User: The target is a DUF424 domain-containing protein.

Target sequence: MYLKIHKKQGEAVVAACDRELLGKTLSEGEMEFEVLEKFYGGDLADISRLPAVICEATIANLIGNKVVEKAVEGGFVEKDKIIEIAGVKHAQVIVI

Starting nanobody, numbered sequentially: EVQLVESGGGLVQAGGSLRLSCVASGIKAFSNSNAWYRQPPGNERDWVATIWLYLPQYADSVKGRFTVSRDNAKNTLYLQMNSLEPEDTATYYCWDIEEFIWGQGTLVTVSS

Co-folded model of the target and the binder:
């Protein structure tokens, strides 16, 4: 997965996406979603790191079937809170 | 530069309603990931609501009373606040998460 951690102003925002999605625009009907390189374009990281990184985040934005399914397995994401665009899963984790 | 400007705050009696607006200045639209946070007097900033694409999520303390929405044509994020309680008194901030831009805040005071 691509993994970028944005730390600013006391907040930690995790941006993670499946490797093949970086820089792509996902389209379904009138809906378009760009997987922005400036937001998601971090380091290539093993998906096994995802649970620990989410636990330390303020918010985690997750794009891709692999990263979202990993987050579901870890109990971070409810299945009814997953968005699909062109067969690609999206999920947001808010850590209170 | 892109700036976020909140409006719609003020003094309201308990049980009342307010609608907050957050306008992104310039030609840049809101990203797909936006939030409302609030800071009660003398306390830390608390999460209120997020909207990602079209899916809203809410803190338990506001669920059923507050509604977040975004009008992309007007480049405006909204927070509809109903059944306001004195505990809702705070400065409310909008946040564009992907651009990492915070607004300056709008004060909401709920009197008993």
């Amino acid at each position: 997965m691509y993994l970028k951690i944005h730390k600013k102003q006391g907040e930690a925002v995790v941006a993670a996406c499946d490797r093949e999605l970086l820089g792509k625009t996902l389209s379904e009907g009138e809906m378009e979603f760009e997987v922005l390189e400036k937001f998601y374009g971090g380091d290539l990281a093993d998906i096994s790191r995802l649970p620990a990184v989410i636990c330390e985040a303020t918010i985690a934005n997750l794009i891709g079937n692999k990263v979202v399914e990993k987050a579901v397995e870890g109990g971070f994401v409810e299945k009814d809170k997953i968005i699909e665009i062109a067969g690609v899963k999206h999920a947001q984790v808010i850590v209170i | 530069e892109v700036q976020l400007v909140e409006s719609g705050g003020g003094l309201v009696q308990a049980g009342g309603s307010l609608r907050l607006s957050c306008v992104a200045s310039g030609i840049k639209a809101f990203s797909n990931s936006n939030a409302w946070y609030r800071q009660p007097p003398g306390n830390e900033r608390d999460w209120v609501a997020t909207i990602w694409l079209y899916l809203p999520q809410y803190a338990d303390s506001v669920k059923g009373r507050f509604t977040v929405s975004r009008d992309n044509a007007k480049n405006t994020l909204y927070l509809q606040m109903n059944s306001l309680e004195p505990e809702d008194t705070a400065t409310y901030y909008c946040w564009d998460i992907e651009e990492f831009i915070w607004g300056q805040g709008t004060l909401v005071t709920v009197s008993s």

All structures and binding effects here are computed rather than measured.

The first mutant changes the binder by L53→A, Y54→R and F100→Y. L53 touches target F33, I83 and I85, Y54 touches target M31 and I83, and F100 lies against target H6, K8, E11 and V13. Is predicted binding stronger or weaker?

Expert: Weaker, so the starting design remains the baseline. Binder Y100 hydrogen-bonds to the target's K8 backbone, but A53 and R54 reach only target M31. Lost hydrophobic packing in CDR2 may outweigh the new bond.

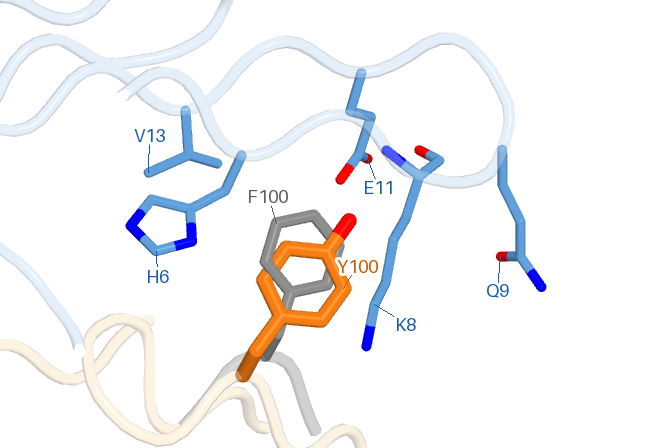
F100→Y near target H6, K8, E11 and V13, with the old side chain gray, the new one orange and target residues blue. In every panel, a dashed line is a polar contact in that particular model; the text goes by what most predictions agree on, which may be fewer bonds.

User: Binder S33 hydrogen-bonds to target N61 and Q92, Y54 meets target M31 and I83, and I97 meets target V13 and I59. Do S33→R, Y54→S and I97→L raise, lower or preserve predicted binding?

Expert: They lower it sharply. The binder cannot be placed reliably, so no contacts explain the drop. Arginine may be too large for the serine's site.

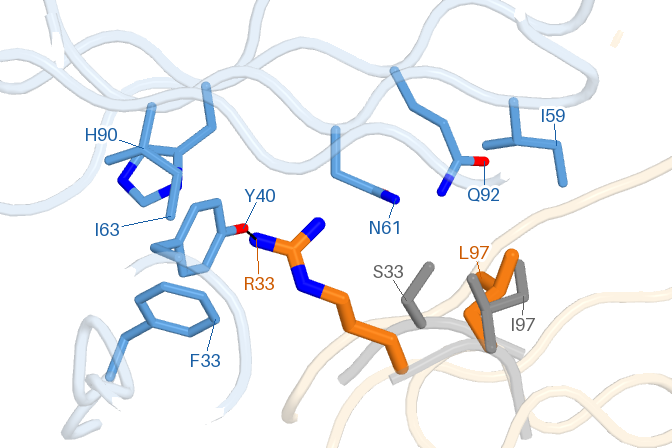
S33→R and I97→L near target I59, N61 and Q92.

User: Binder K28 sits near the like-charged target K38, T50 hydrogen-bonds to target Q92, and Y54 contacts target M31 and I83. What do K28→E, T50→L and Y54→L do to the strength of the complex?

Expert: They are predicted to weaken it. Binder E28 and L54 find no lasting partner, while L50 rests against target Q92 and I94 without the hydrogen bond. Binder S33 also loses its bond to target N61. Relieving the repulsion apparently cannot offset these losses.

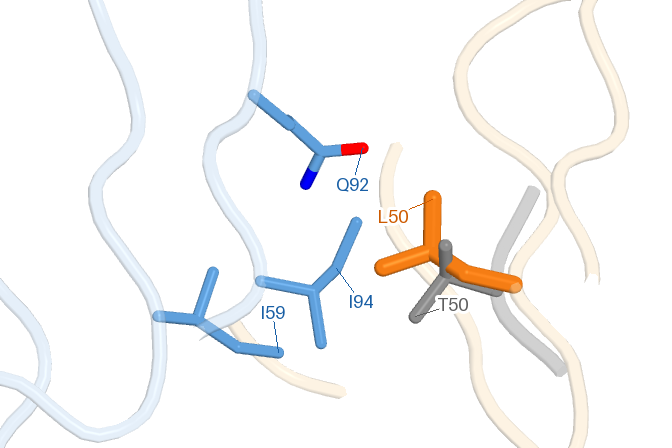
T50→L beside target I59, Q92 and I94.

User: How does Y54→I alone, replacing the ring against target M31 and I83, alter recognition?

Expert: Predicted recognition is about the same, and the baseline stays. Binder I54 keeps only target M31, suggesting that the ring's contact with I83 contributes little.

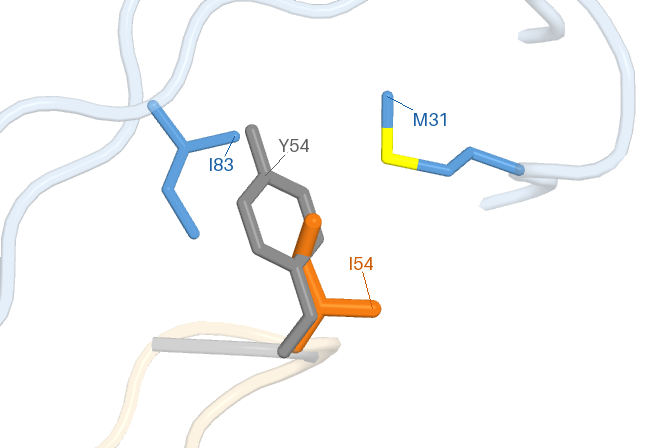
Y54→I beside target M31 and I83.

User: Binder N32 touches target F33, Q57 bonds to the target's Q92 backbone and touches I94, and E98 meets target F39. What consequence do N32→Y, Q57→N and E98→V have for binding?

Expert: It is expected to weaken. Binder Y32 and V98 keep those neighbours, but N57 retains only target I94. Asparagine is one carbon shorter than glutamine and probably cannot reach the backbone, though its effect is not isolated.

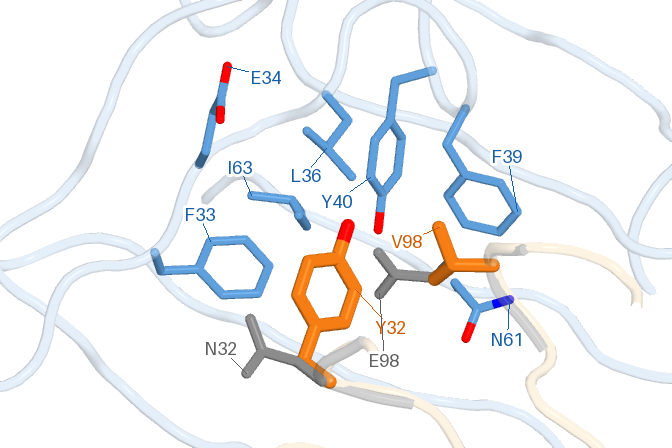
N32→Y and E98→V near target F33, L36 and F39.

User: Binder W52 contacts target F33, N61, I63, H90, A91 and Q92. L55 meets target K81 and I83, and E99 forms a salt bridge with target K38. With W52→F, L55→G and E99→R, is binding stronger or weaker?

Expert: Much weaker in the prediction. Binder F52 touches only target Q92 and I94, and neither G55 nor R99 holds a contact. Glycine removes a hydrophobic side chain and may loosen CDR2, although any of these changes could contribute.

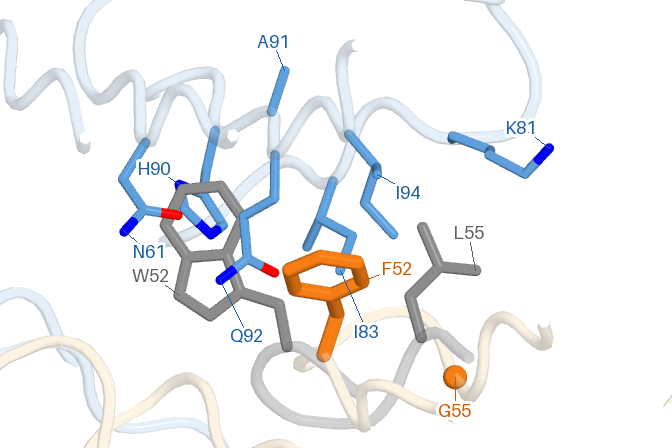
W52→F and L55→G near target K81, I83, H90 and Q92.

User: Binder S33 bonds to target N61 and Q92, L53 meets target F33, I83 and I85, and E98 touches target F39. Do S33→E, L53→I and E98→D raise, lower or preserve binding?

Expert: Computed binding falls greatly, with no dependable arrangement of the complex to interpret. Burying a larger, charged side chain at binder position 33 is one possible cause.

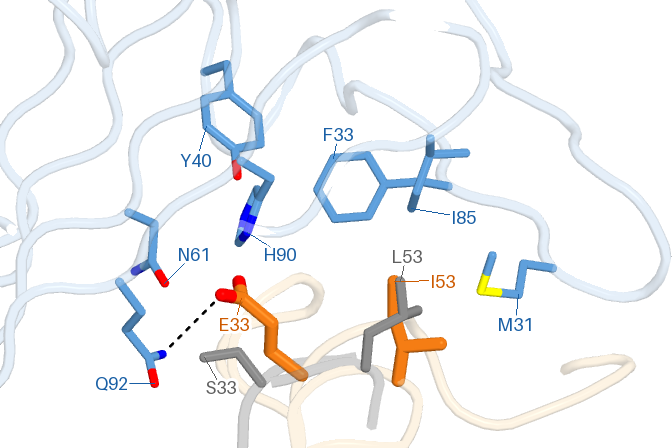
L53→I and S33→E near target F33, N61, I85 and Q92.

User: What does F100→Q, replacing the ring against target H6, K8, E11 and V13, do to the complex's strength?

Expert: Nothing notable is predicted, so the baseline keeps F100. Binder Q100 touches target H6 and makes a backbone hydrogen bond with target K8, which may compensate for the lost packing.

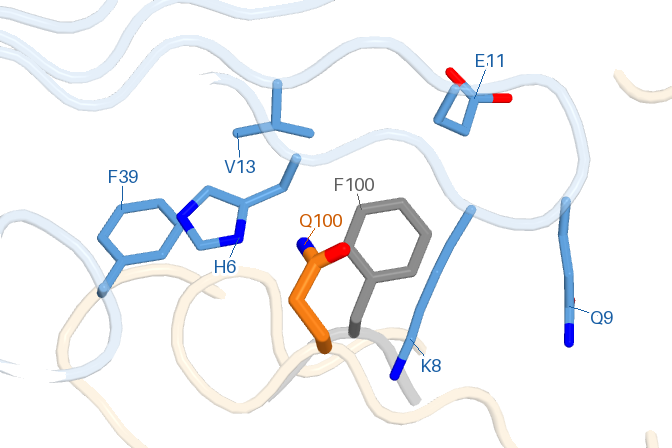
F100→Q beside target H6, K8, E11 and V13.

User: How does F100→W, at that same patch of target H6, K8, E11 and V13, alter recognition?

Expert: Predicted recognition improves, and this becomes the baseline. Binder W100 keeps those neighbours and hydrogen-bonds to target Q9. Tryptophan probably suits this partly polar patch by combining a broad ring with an NH donor. Elsewhere, binder Y37 reaches target E11 and binder E98 bonds to target Y40, while binder I97 loses most of its contact.

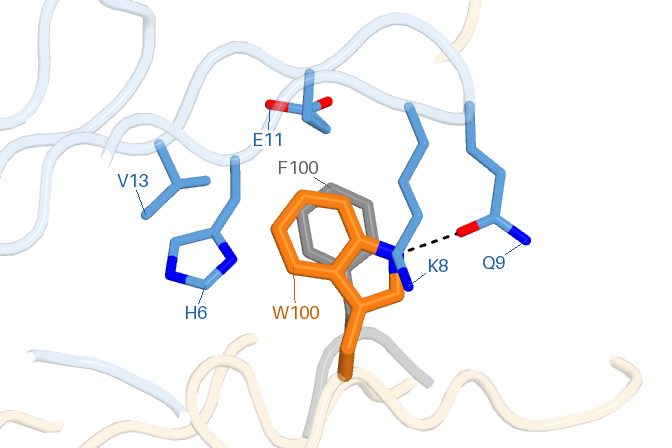
F100→W beside target H6, K8, Q9, E11 and V13.

User: Binder N32 touches target F33, S33 bonds to target N61 and Q92, and I97 only grazes the area around target I59. What follows for binding from N32→D, S33→Q and I97→L?

Expert: It is predicted to become far weaker. Binder D32 and Q33 keep their partners and L97 meets target I59, but binder T50 loses its hold on target Q92 and I94. The longer glutamine may preserve its own bonds while displacing its neighbours.

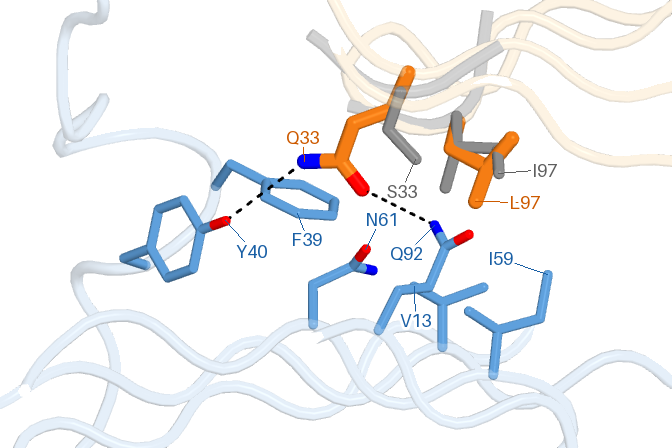
S33→Q and I97→L near target I59, N61 and Q92.

User: N32→F, S33→F and Y54→F replace binder residues contacting, respectively, target F33, the N61 and Q92 pair, and the M31 and I83 pair. Stronger or weaker?

Expert: Far weaker, as modelled. The ring at binder position 33 presses against target I59, N61 and Q92 but cannot supply serine's hydrogen bonds, and binder E98 loses target Y40. Covering polar groups without bonding to them is a likely cost.

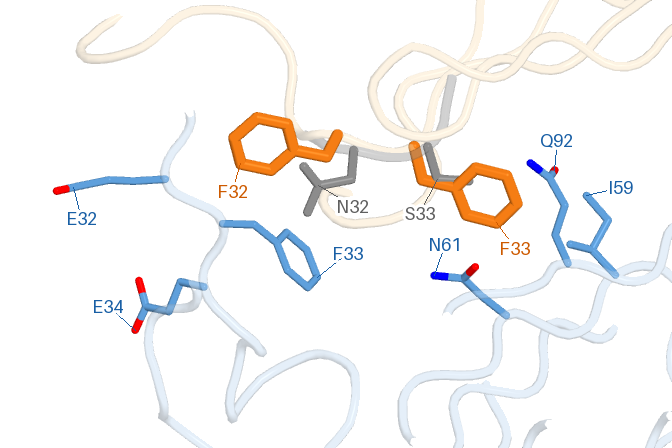
S33→F and N32→F near target F33, I59, N61 and Q92.

User: Binder N32 touches target F33, W52 spans target F33, N61, I63, I83 and H90 through Q92, and E99 pairs with target K38. Do N32→W, W52→L and E99→K raise, lower or preserve binding?

Expert: They raise predicted binding, and all three join the baseline. Binder W32 lies against target F33 and hydrogen-bonds to the target's E32 backbone. L52 keeps target I83, H90 and A91, while K99 merely brushes target L36. The salt bridge appears dispensable here, and the new tryptophan may make up for the smaller residue at 52, but no single change can be credited.

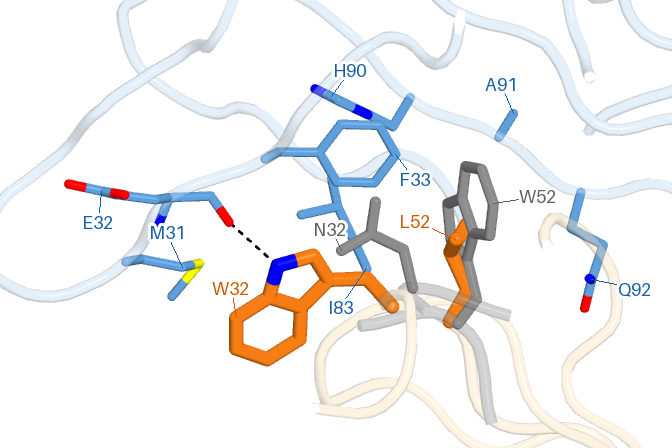
W52→L and N32→W near target E32, F33, I83 and H90.

User: Binder L52 meets target I83, H90 and A91, L55 meets target K81 and I83, and W95 meets target E11 and I59. What do L52→I, L55→R and W95→E do to the complex?

Expert: They greatly weaken it in the prediction, leaving no trustworthy contacts to inspect. Repulsion is plausible, since binder R55 would lie near target K81 and binder E95 near target E11, each replacing a hydrophobic side chain.

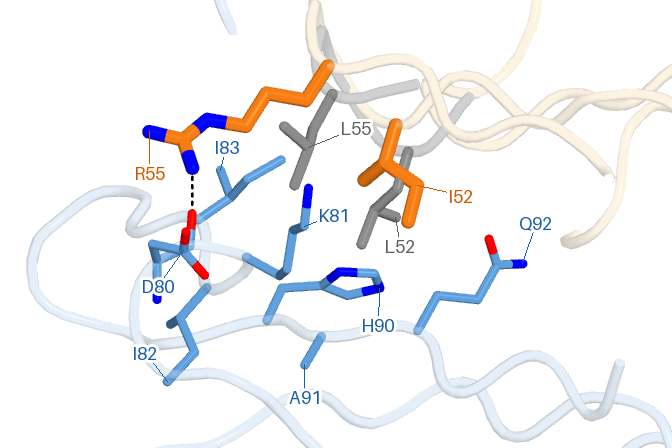
L52→I and L55→R near target K81, I83 and H90.

User: Binder F30 and S31 make no consistent target contact, while L53 touches target M31, F33, I83 and I85. How do F30→L, S31→T and L53→I alter recognition?

Expert: It is predicted to improve, and the baseline takes all three. Binder I53 has the same partners, T31 skims target L36, and L30 still has none. The contacts do not explain the gain, which might come from loop shape.

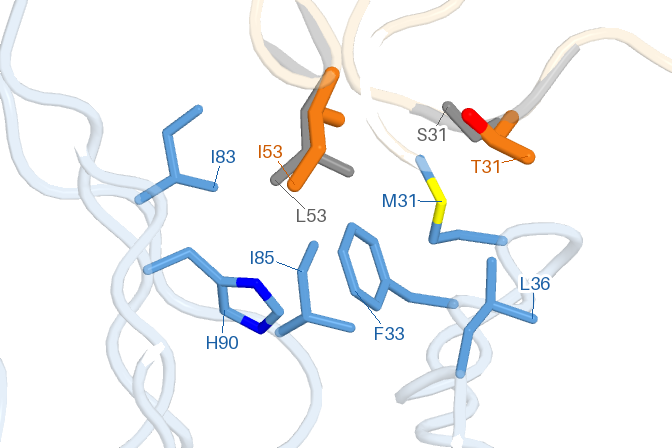
L53→I and S31→T near target M31, F33, L36, I83 and I85.

User: Binder S33 bonds to target N61 and Q92, and Y54 touches target I83. Binder E98 lies against target F39 and Y40, bonding to Y40 and N61. What consequence do S33→N, Y54→L and E98→N have?

Expert: Expected binding becomes weaker. Binder N33 bonds only to target Q92, N98 keeps only target F39, and L54 disengages. Binder T50 also loses target Q92. A thinner hydrogen-bond network is the likely reason.

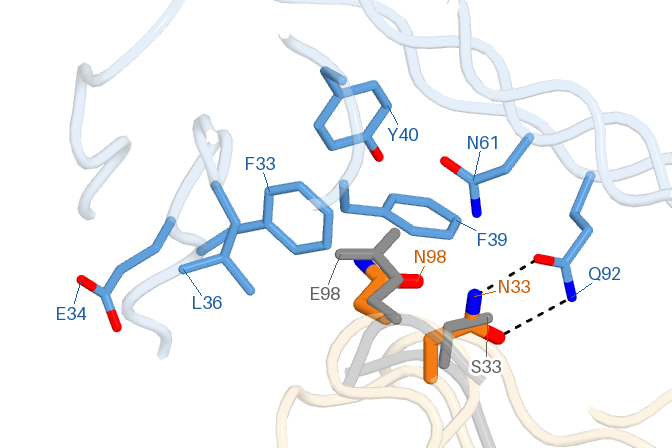
E98→N and S33→N near target F39, Y40, N61 and Q92.

User: Binder S33 bonds to target N61 and Q92, L52 touches target I83 and H90 through Q92, and I53 touches target M31, F33, I83 and I85. Is binding stronger or weaker with S33→K, L52→F and I53→Y?

Expert: Much weaker, by prediction. Both rings keep the old partners, and binder Y53 adds a bond to target H90. However, binder K33 makes neither of serine's bonds, and E98 loses its bond to target N61. Disruption of this polar centre probably dominates.

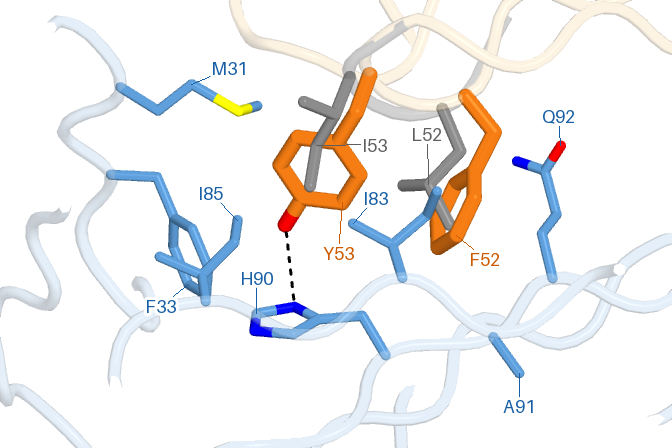
I53→Y and L52→F near target F33, I83, I85 and H90.

User: Binder L52 and I53 cover that same patch around target I83, and L55 touches target K81 and I83. Do L52→W, I53→L and L55→E raise, lower or preserve binding?

Expert: They lower computed binding. Binder E55 gains a salt bridge with target K81, and W52 reaches target F33 and N61, but T50 loses its bond to target Q92. The bridge may not repay placing a charge beside target I83, and the other changes reverse parts of earlier improved mutants.

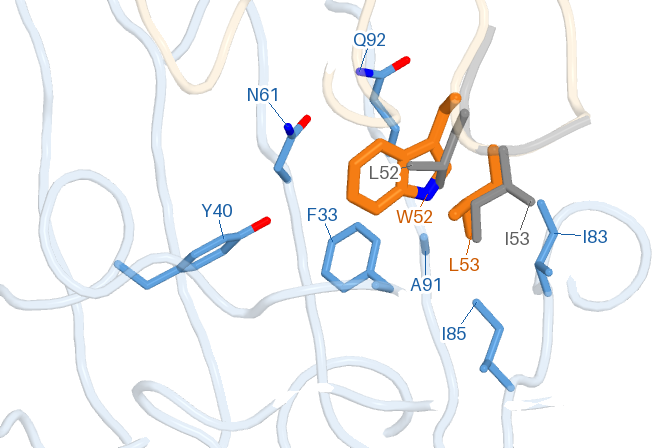
L52→W and I53→L near target F33, N61, I83 and Q92.

User: Binder T50 bonds to target Q92 and touches I94, L52 meets target I83 and H90 through Q92, and I53 meets target M31, F33, I83 and I85. What do T50→E, L52→Y and I53→T do to the complex?

Expert: They are predicted to weaken it. Binder E50 keeps only target I94, Y52 trades target A91 for F33, and T53 loses target I85. Binder Q57 also releases the target's Q92 backbone. Lost hydrogen bonds and reduced hydrophobic cover may both matter.

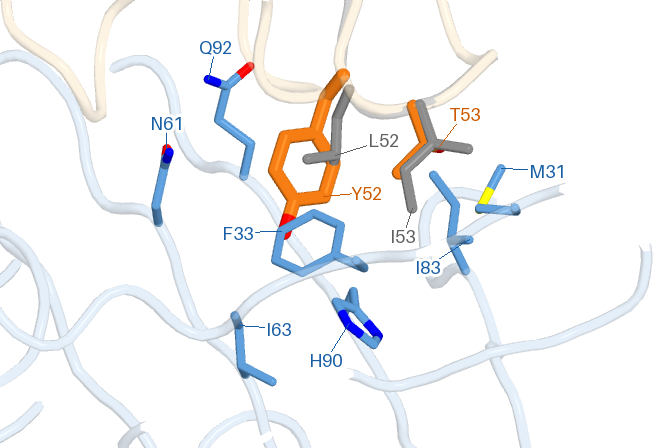
L52→Y and I53→T near target M31, F33, I83 and Q92.

User: Which design is best overall, and what does this target want from a binder?

Expert: The best carries F30→L, S31→T, N32→W, W52→L, L53→I, E99→K and F100→W. It is predicted to bind far better than the start, with a confidently modelled interface.

Final sequence: EVQLVESGGGLVQAGGSLRLSCVASGIKALTWSNAWYRQPPGNERDWVATILIYLPQYADSVKGRFTVSRDNAKNTLYLQMNSLEPEDTATYYCWDIEKWIWGQGTLVTVSS

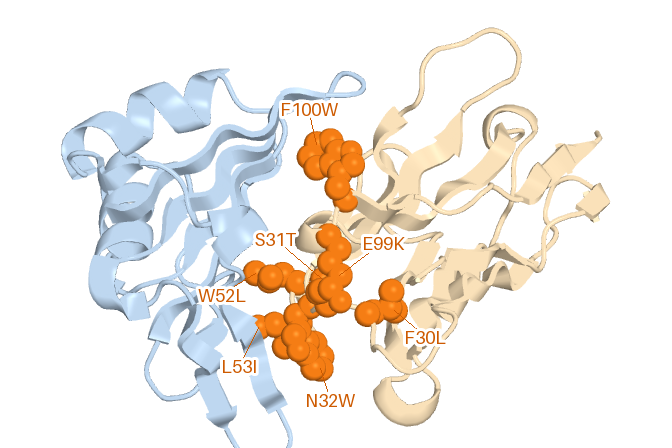
The whole final complex, with the target pale blue, the binder pale orange and side chains that differ from the start as orange spheres.

The predictions favor a compact polar centre. Binder S33 bonds to target N61 and Q92, T50 and Q57 to target Q92, and E98 to target Y40 and N61. Every mutant replacing S33 fares worse, though each also carries other changes.

Around that centre, they favor aliphatic side chains at binder positions 52, 53 and 55, covering the patch around target I83. Tryptophans that both pack and hydrogen-bond suit binder position 32, beside target F33, and position 100, beside target H6, Q9 and V13, with only the latter's benefit shown in isolation. Binder W47 and W95 add cover over target I94 and I59, respectively.

Binder position 54 tolerates isoleucine, and the salt bridge to target K38 appears optional. The predictions argue against bulk or charge at binder position 33, losing the bonds to target Q92, and replacing the binder's hydrophobic residues at 53, 55 or 95 with small or charged ones.